The target was a Rieske [2Fe-2S] domain-containing protein from Bacteroidota.

Target sequence: MDRKNFIKTCGFACIGGAVLSPLLQGCATADHYVKADTKGNILVIKKAEFIKTGGSGKASYHKYVILKNQQFGFPICIYRFAADEYTALLMRCTHKGCEVKPQGDFLVCPCHGSEFTNRGVVQSAPAQENLKAFIIKTDNENIYIQV

Starting antibody Fv, numbered sequentially along each chain: VH: QVQLQESGAELVRPGASVKLSCKASGYTFTNSQINWVKQRPGQGLEWIGNINPNDGNTNYNQKFKDKATLTVDKSSNTAYIQLSSPTSEDSAVYYCTRDYNKSDYWGQGTTLTVSA VL: DIQLTQSPALMSASPGEKVTMTCSASSSVLFLYWYQQKPRSSPKPWIYLANSLRSGVPARFSGSGSGTSYSLTISSMEAEDAATYYCQQDNPGSATFGGGTKLELK

Co-folded model of the target and the binder:
């Protein structure tokens, strides 16, 4: 792909020259951000937030969604494993407090390379503690996150 | 498979502090709350409180806030309930449970007897 | 604290009879559960989310309700259904049990 064609192909989010793979990934795989309703100490998110737009009869689900919040100073990553099985993880690295980033089925700290499973379990140093995980309950329509 | 293994039966004298344990296996210990439930002989179920093993945060039934102390040891995947100044009213079966939604699991119960 | 009142405290039913017992809350409940307990046994999780049966629970059982009013129904009583049934609510940070309904075989 030459520089002109690359710019045209990714013109909605890209720049010319040696366009970085992270920018192309960002254009193609942008994270899904959600809002929650608040009921006291509970954040409420619709299960429908995991349904990918444009579905035409085939169920297709986001692996995770990201909830912005002010209470903890970091976003919350919510992984979906099944219709009634989720994990809510504070996106704060337990090593030095950098914001971790979901990478498909795991989370990576960009500062020092610590890795965590999609259930928040620490996998790679320098972090030695699991991510903060919130208690989740569900009903047929909603995910309830106890903060 | 999920298991909650509680400590064995205890016989204590009045006033002698006691600590009961609940060892969890088969799941990520820090991702689910542990609840403690009391049942006296021939009586109903009473919720004592819960603990989030991730951060140690606790909630107590007001009736038990001065009686029970809930703790966890993340390195051994074990939850504890400590009863202060036991009396005969504390003689009961004590259950630990994990979550109350679809994944609700109960330990087998620990019988505590408080007698002189 | 949310108080749960179960009614009746004691009831009897003959084989084949329809059984209905209730659980009323002092304020609205987010999550409601039912437990079956037989003598000398730990409580068994029976119904979760008010109306969803746990694996292994016979299809003759059902749960219904929302807000402050809930019920457990057995469409046709069987001898093995004689037990004490407890409702439980879980608004995060505070859980409570009802006083129980003892169901006896007539």
């Amino acid at each position: 792909m030459d520089r002109k064609n690359f710019i045209k192909t990714c013109g909605f989010a890209c720049i010319g020259g040696a366009v970085l793979s992270p920018l192309l990934q960002g254009c193609a795989t942008a994270d899904h951000y959600v809002k929650a309703d608040t009921k006291g100490n509970i954040l409420v998110i619709k299960k429908a937030e995991f349904i990918k737009t444009g579905g035409s009869g085939k169920a297709s689900y986001h692996k995770y969604v990201i909830l912005k919040n002010q209470q903890f100073g970091f976003p919350i990553c919510i992984y979906r494993f099944a219709a009634d099985e989720y994990t809510a993880l504070l996106m704060r690295c337990t090593h030095k407090g950098c914001e971790v980033k979901p990478q498909g089925d795991f989370l990576v700290c960009p500062c020092h390379g610590s890795e965590f499973t999609n259930r928040g379990v620490v996998q790679s140093a320098p972090a030695q503690e699991n991510l903060k995980a919130f208690i989740i309950k569900t009903d047929n329509e909603n995910i309830y996150i106890q903060v | 498979q999920v298991q909650l293994q509680e400590s064995g039966a205890e016989l204590v004298r009045p006033g002698a502090s006691v600590k009961l344990s609940c060892k969890a296996s088969g799941y990520t210990f820090t991702n689910s709350q542990i609840n403690w439930v009391k049942q006296r002989p021939g009586q109903g179920l009473e919720w004592i409180g819960n603990i989030n093993p991730n951060d140690g945060n606790t909630n107590y039934n007001q009736k038990f806030k001065d009686k029970a102390t809930l703790t966890v040891d993340k390195s051994s995947n074990t939850a504890y309930i400590q009863l202060s100044s036991p009396t005969s009213e504390d003689s009961a079966v004590y259950y630990c449970t994990r979550d109350y939604n679809k994944s609700d699991y109960w330990g087998q119960g620990t019988t505590l007897t408080v007698s002189a | 604290d949310i108080q749960l009142t179960q009614s009746p405290a004691l009831m009897s039913a003959s084989p084949g009879e329809k059984v209905t017992m209730t659980c009323s809350a002092s304020s609205s409940v987010l999550f409601l559960y039912w437990y079956q307990q037989k003598p000398r046994s730990s409580p068994k999780p029976w119904i979760y989310l008010a109306n969803s049966l746990r694996s292994g629970v016979p299809a003759r059982f059902s749960g219904s309700g929302s807000g402050t009013s809930y019920s457990l129904t057995i469409s046709s009583m069987e001898a093995e259904d004689a037990a004490t049934y407890y409702c439980q609510q879980d608004n995060p940070g505070s859980a409570t049990f009802g006083g129980g309904t003892k169901l006896e075989l007539k």

All structures and binding outcomes described here were predicted rather than measured.

The first variant, heavy-chain T30Y+N31Y+S32T, had far lower predicted affinity than the starting design, which remained the parent. Heavy-chain T30 had hydrogen-bonded to target N130, and heavy-chain N31 to the backbone of target R119. The bulky rings may not have fitted, but the variant could not be placed reliably.

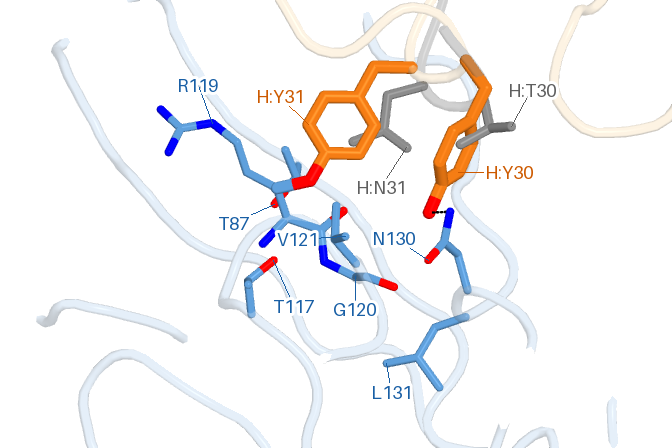
Heavy-chain T30Y+N31Y near target R119 and N130, with old side chains gray, new ones orange and target residues blue. Only one of the repeated predictions is pictured each time, with dashes for its possible hydrogen bonds; some don't hold up in repeat predictions, and the text doesn't count them.

Light-chain D90E left predicted affinity essentially unchanged and was not kept. The longer acid preserved the salt bridge to target K137, while heavy-chain N54 and D55 lost their contacts in the target L131–K132 segment at little apparent cost.

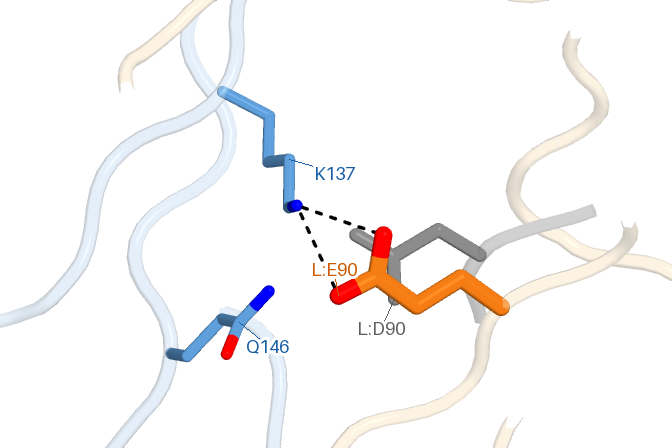
Light-chain D90E with target K137 and Q146.

Heavy-chain N101Q raised predicted affinity, and this variant became the parent. The asparagine had rested against target K137 and hydrogen-bonded to the T138 backbone. Glutamine lay against target E85, Y86, I136 and T138, bonded to the Y86 backbone and formed a main-chain hydrogen bond with I136. Its extra methylene probably let the amide reach across to another strand.

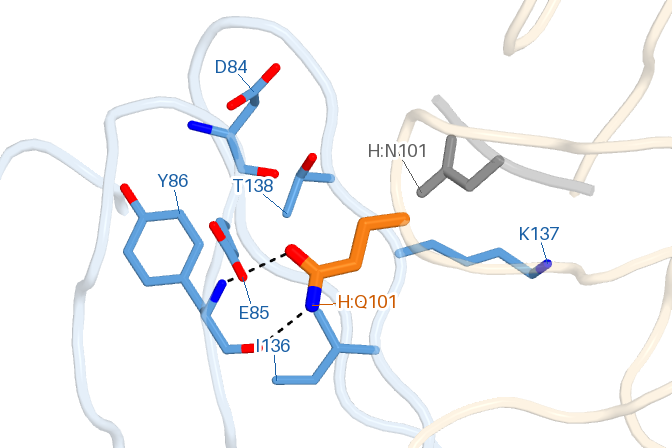
Heavy-chain N101Q near target E85, Y86 and I136, with the old binder laid onto the new pose.

With heavy-chain T30K+N54Q+D99Q, predicted affinity was lower, so the parent stayed. Heavy-chain position 30 still only grazed target N130, and heavy-chain position 54 moved its hydrogen bond from the backbone of target L131 to that of A133. Neutralizing heavy-chain D99 removed a salt bridge to target K137, a plausible cause that was not tested alone.

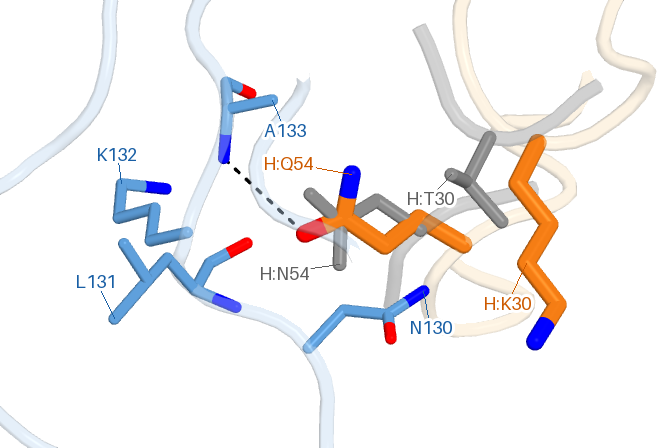
Heavy-chain T30K+N54Q beside target N130, L131 and A133.

Light-chain F31L lowered predicted affinity and was discarded. The phenyl ring had lain against target I42, K137 and Y144; leucine kept I42 and Y144 and reached Q146, but lost K137. A broad aromatic face may cover the aliphatic stem of that lysine better.

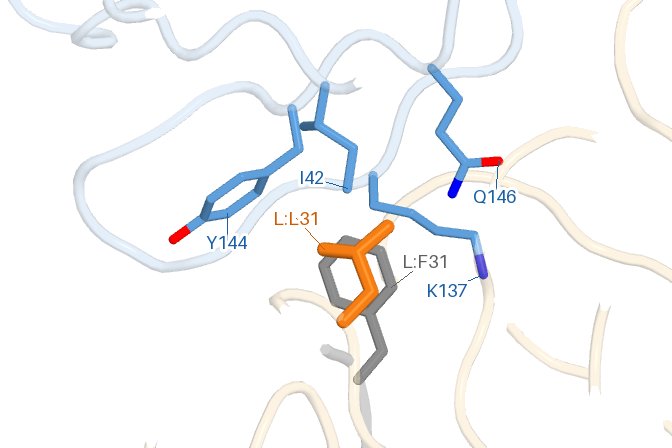
Light-chain F31L among target I42, K137, Y144 and Q146.

Heavy-chain Q101S with light-chain L30H+Y48F gave far lower predicted affinity and was not retained. No dependable complex emerged. Serine was probably too short to span the target strands as glutamine had, light-chain F48 lacked a hydroxyl to offer the target T138 backbone, and light-chain H30 brought polarity to a nonpolar contact with target I42. Any of these could have contributed.

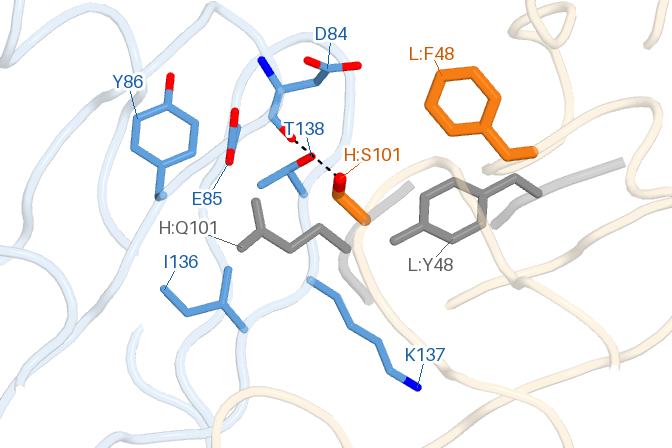
Heavy-chain Q101S and light-chain Y48F near target Y86, I136 and T138.

After light-chain R54Y, predicted affinity fell, and the parent was kept. Neither side chain touched the target consistently. Elsewhere, heavy-chain Q101 gained a hydrogen bond to the target E85 backbone and heavy-chain K102 lost its bond to target N140, an exchange that did not clearly explain the decline.

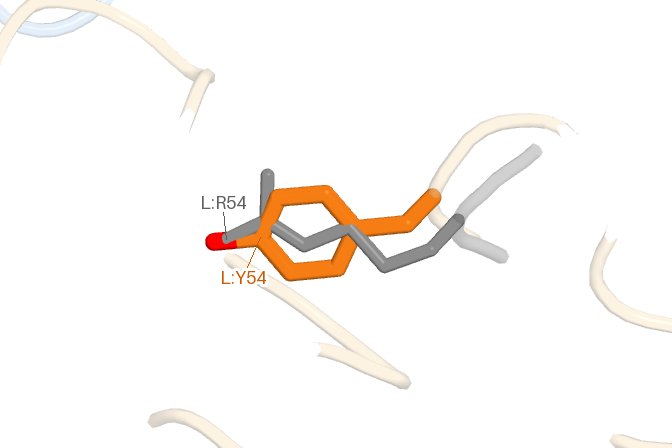
Light-chain R54Y, with no target residue close enough to draw.

Heavy-chain N31K sharply lowered predicted affinity and was rejected. The asparagine had hydrogen-bonded to the backbone of target R119, whereas the lysine variant had no reliable binding orientation. A long, positive side chain beside that arginine may have caused both crowding and repulsion.

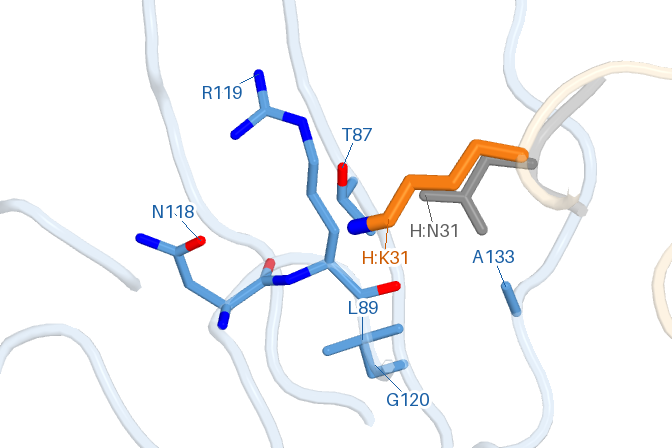
Heavy-chain N31K near target R119 and G120, with the variant laid onto the earlier design's pose.

For heavy-chain N52S+N54D with light-chain Y48L, predicted affinity was far below that of the parent, which was retained. The variant's placement was too uncertain to assign contacts. In the parent, heavy-chain N52 had brushed target I135, heavy-chain N54 had bonded to the target L131 backbone, and light-chain Y48 had both packed against and hydrogen-bonded to target T138. Both variants lacking this framework tyrosine fared badly, suggesting a role for it, although neither isolated it.

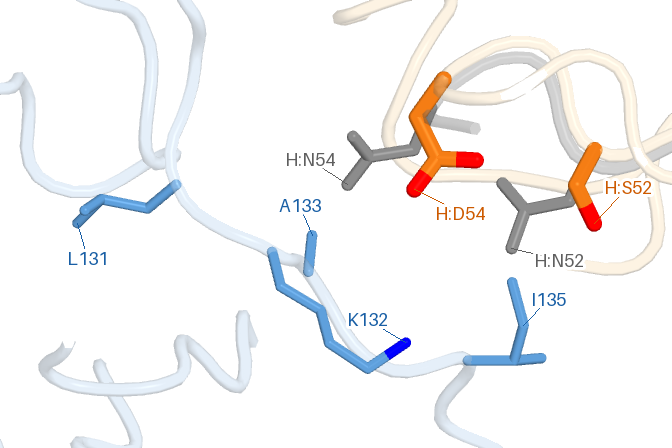
Heavy-chain N52S+N54D beside target L131, K132 and I135.

Heavy-chain D55Y gave lower predicted affinity and was dropped. The aspartate had no persistent contact in the parent, while tyrosine leaned on target K132. That added contact did not account for the outcome, though losing a negative charge near the lysine may have mattered.

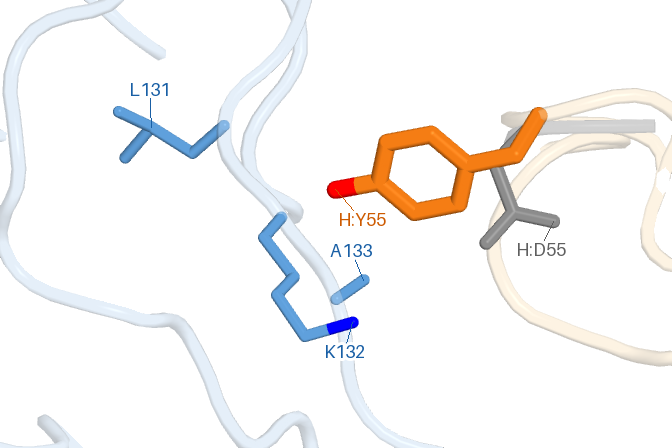
Heavy-chain D55Y with target L131, K132 and A133.

Light-chain L30I made no appreciable difference to predicted affinity, and the parent stood. Leucine had touched target I42 and its branched isomer did not, suggesting that this contact alone contributed little.

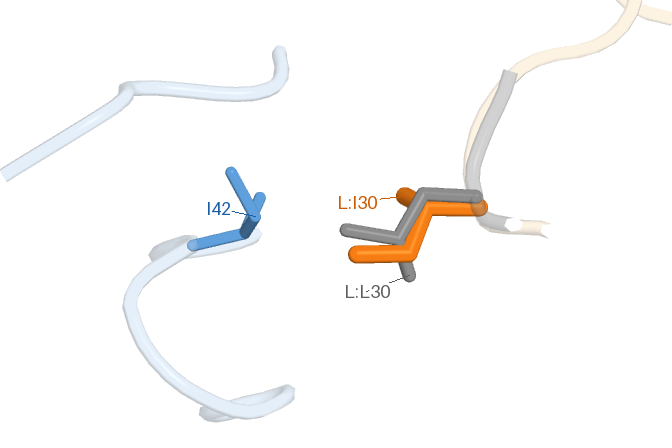
Light-chain L30I and target I42.

Combining heavy-chain N31Q+Y100N with light-chain L49I lowered predicted affinity, so none was adopted. Heavy-chain Q31 kept the bond to the target R119 backbone and added another to T87, and light-chain I49 gained target Y144. However, heavy-chain position 100 lost its packing against target E85, and heavy-chain Q101 shifted its main-chain bond from target I136 to T138. Disturbing CDR-H3 may have outweighed the gains.

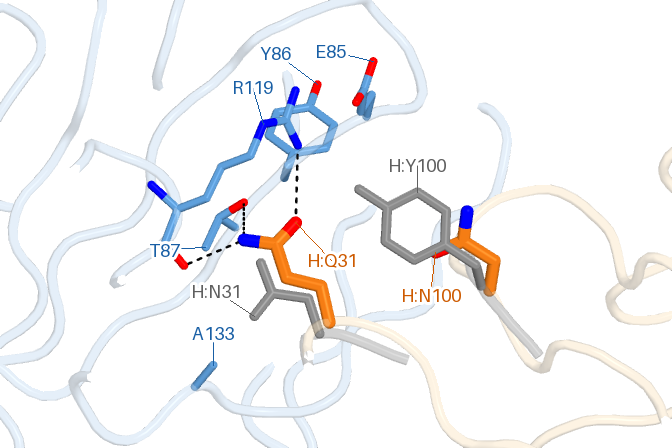
Heavy-chain N31Q+Y100N near target E85, T87 and R119.

Heavy-chain T30M with light-chain L30V+P92D had higher predicted affinity and became the parent. Light-chain V30 nestled against target K39, I42 and Y144, where leucine had reached only I42. Light-chain D92 gave up the proline's packing against target I42 and Q146, but the backbones of light-chain D90 and N91 now hydrogen-bonded to target Q146. Heavy-chain M30, like threonine, only skimmed target N130. The light chain may therefore have settled more closely, although no single edit could be credited.

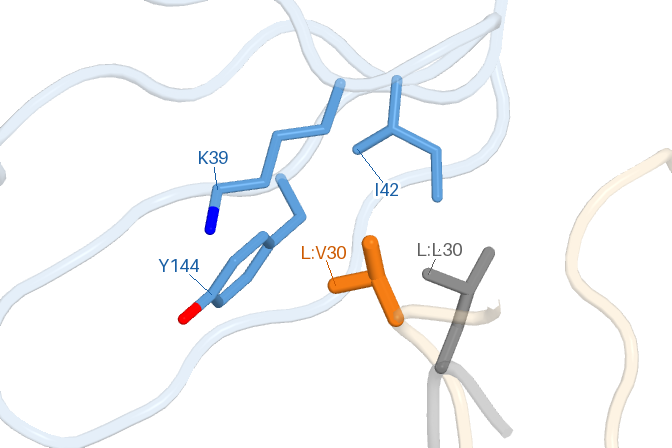
Light-chain L30V with target K39, I42 and Y144.

With heavy-chain F29Y+M30L and light-chain L32F, predicted affinity was far higher, and all three edits were carried forward. Heavy-chain L30 fitted against target G120, V121, N130 and A133, a largely nonpolar patch that methionine had scarcely reached. Heavy-chain Y29 lay against target R119, whereas phenylalanine had made no lasting contact. This new packing probably contributed, but an indirect effect of light-chain position 32, which had no stable contact before or after, could not be excluded.

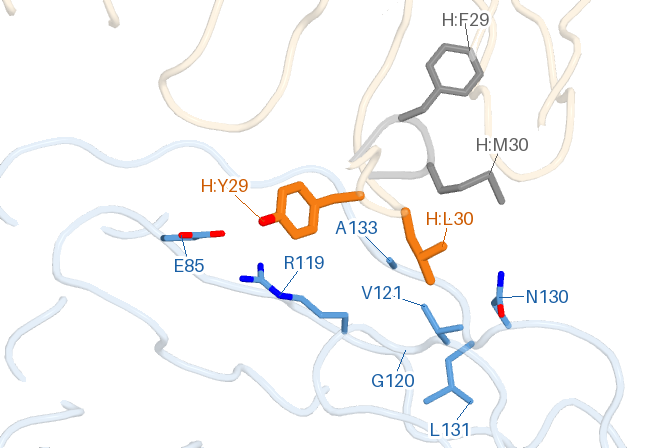
Heavy-chain F29Y+M30L near target R119, G120, V121 and A133, with the old binder laid onto the new pose.

Heavy-chain Y100P with light-chain F31R+S52T cut predicted affinity steeply and was set aside. The complex could not be modelled with confidence. Proline could not reproduce the tyrosine's hydrogen bonds to target E85 and R119, and arginine put a positive charge where the phenyl ring had met target I42, K137, Y144 and Q146. Either edit seemed a likelier cause than the change at light-chain S52, which had no regular target partner.

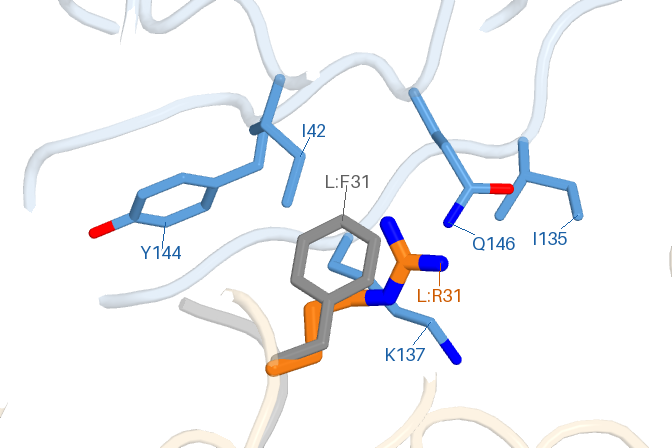
Light-chain F31R near target I42, K137 and Y144, with the variant laid onto the earlier design's pose.

Heavy-chain L30I+Q101N with light-chain N91T showed lower predicted affinity than the parent and was not kept. Heavy-chain I30 lost target V121 and N130, and light-chain T91 lost target N41 and I42. Heavy-chain N101 bonded to target D84 and T138 instead of Y86, while heavy-chain Y29 and Y100 lost their contacts with target R119. The result agreed with the earlier preference for glutamine, although the edits were not separated.

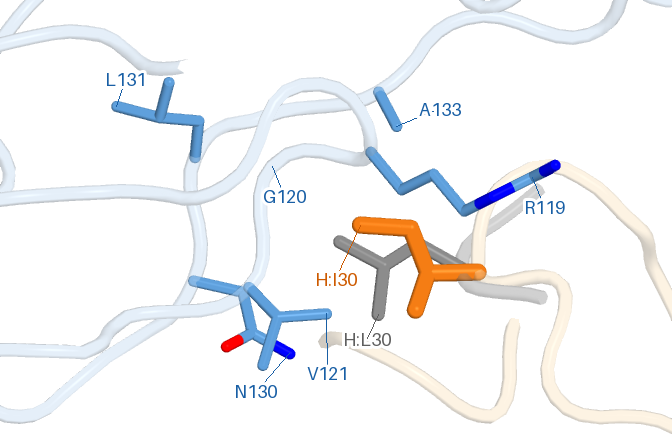
Heavy-chain L30I with target G120, V121, N130 and A133.

The best design overall carried heavy-chain F29Y+T30L+N101Q and light-chain L30V+L32F+P92D. Its predicted affinity was far higher than that of the starting design, and its interface was modelled with confidence.

Final sequence: VH: QVQLQESGAELVRPGASVKLSCKASGYTYLNSQINWVKQRPGQGLEWIGNINPNDGNTNYNQKFKDKATLTVDKSSNTAYIQLSSPTSEDSAVYYCTRDYQKSDYWGQGTTLTVSA VL: DIQLTQSPALMSASPGEKVTMTCSASSSVVFFYWYQQKPRSSPKPWIYLANSLRSGVPARFSGSGSGTSYSLTISSMEAEDAATYYCQQDNDGSATFGGGTKLELK

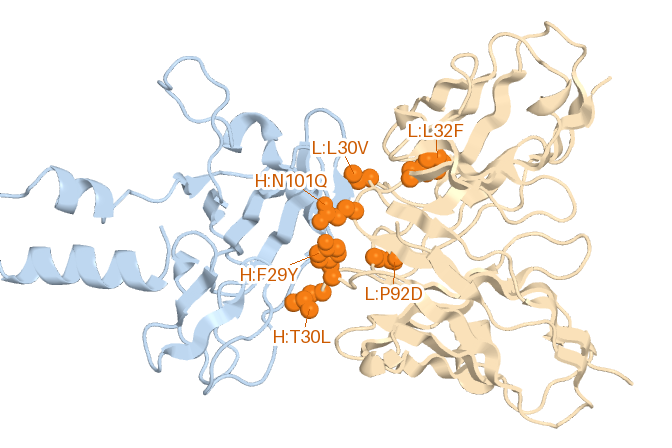
The final complex, with the target pale blue, the binder pale orange and side chains that differ from the start as orange spheres.

On the heavy chain, the predictions favored glutamine at 101, long enough to reach the target Y86 backbone, and a compact, neutral asparagine at 31, which finally bonded to the target F134 backbone. On the light chain, they favored an aromatic ring at 31 against target I42, K137 and Y144. Single edits supported each of these preferences.

Evidence from combined edits, and thus less certain, favored heavy-chain Y29 and Y100 beside target R119, heavy-chain L30 on the patch around target V121, and an acid at heavy-chain 99 opposite target K137. It also favored a small hydrophobic residue at light-chain 30 and a tyrosine at light-chain 48 for the target T138 backbone. The predictions disfavored lysine at heavy-chain 31, tyrosine at heavy-chain 55 or light-chain 54, and variants that removed the interface's aromatic rings. Extra contacts did not reliably raise predicted affinity.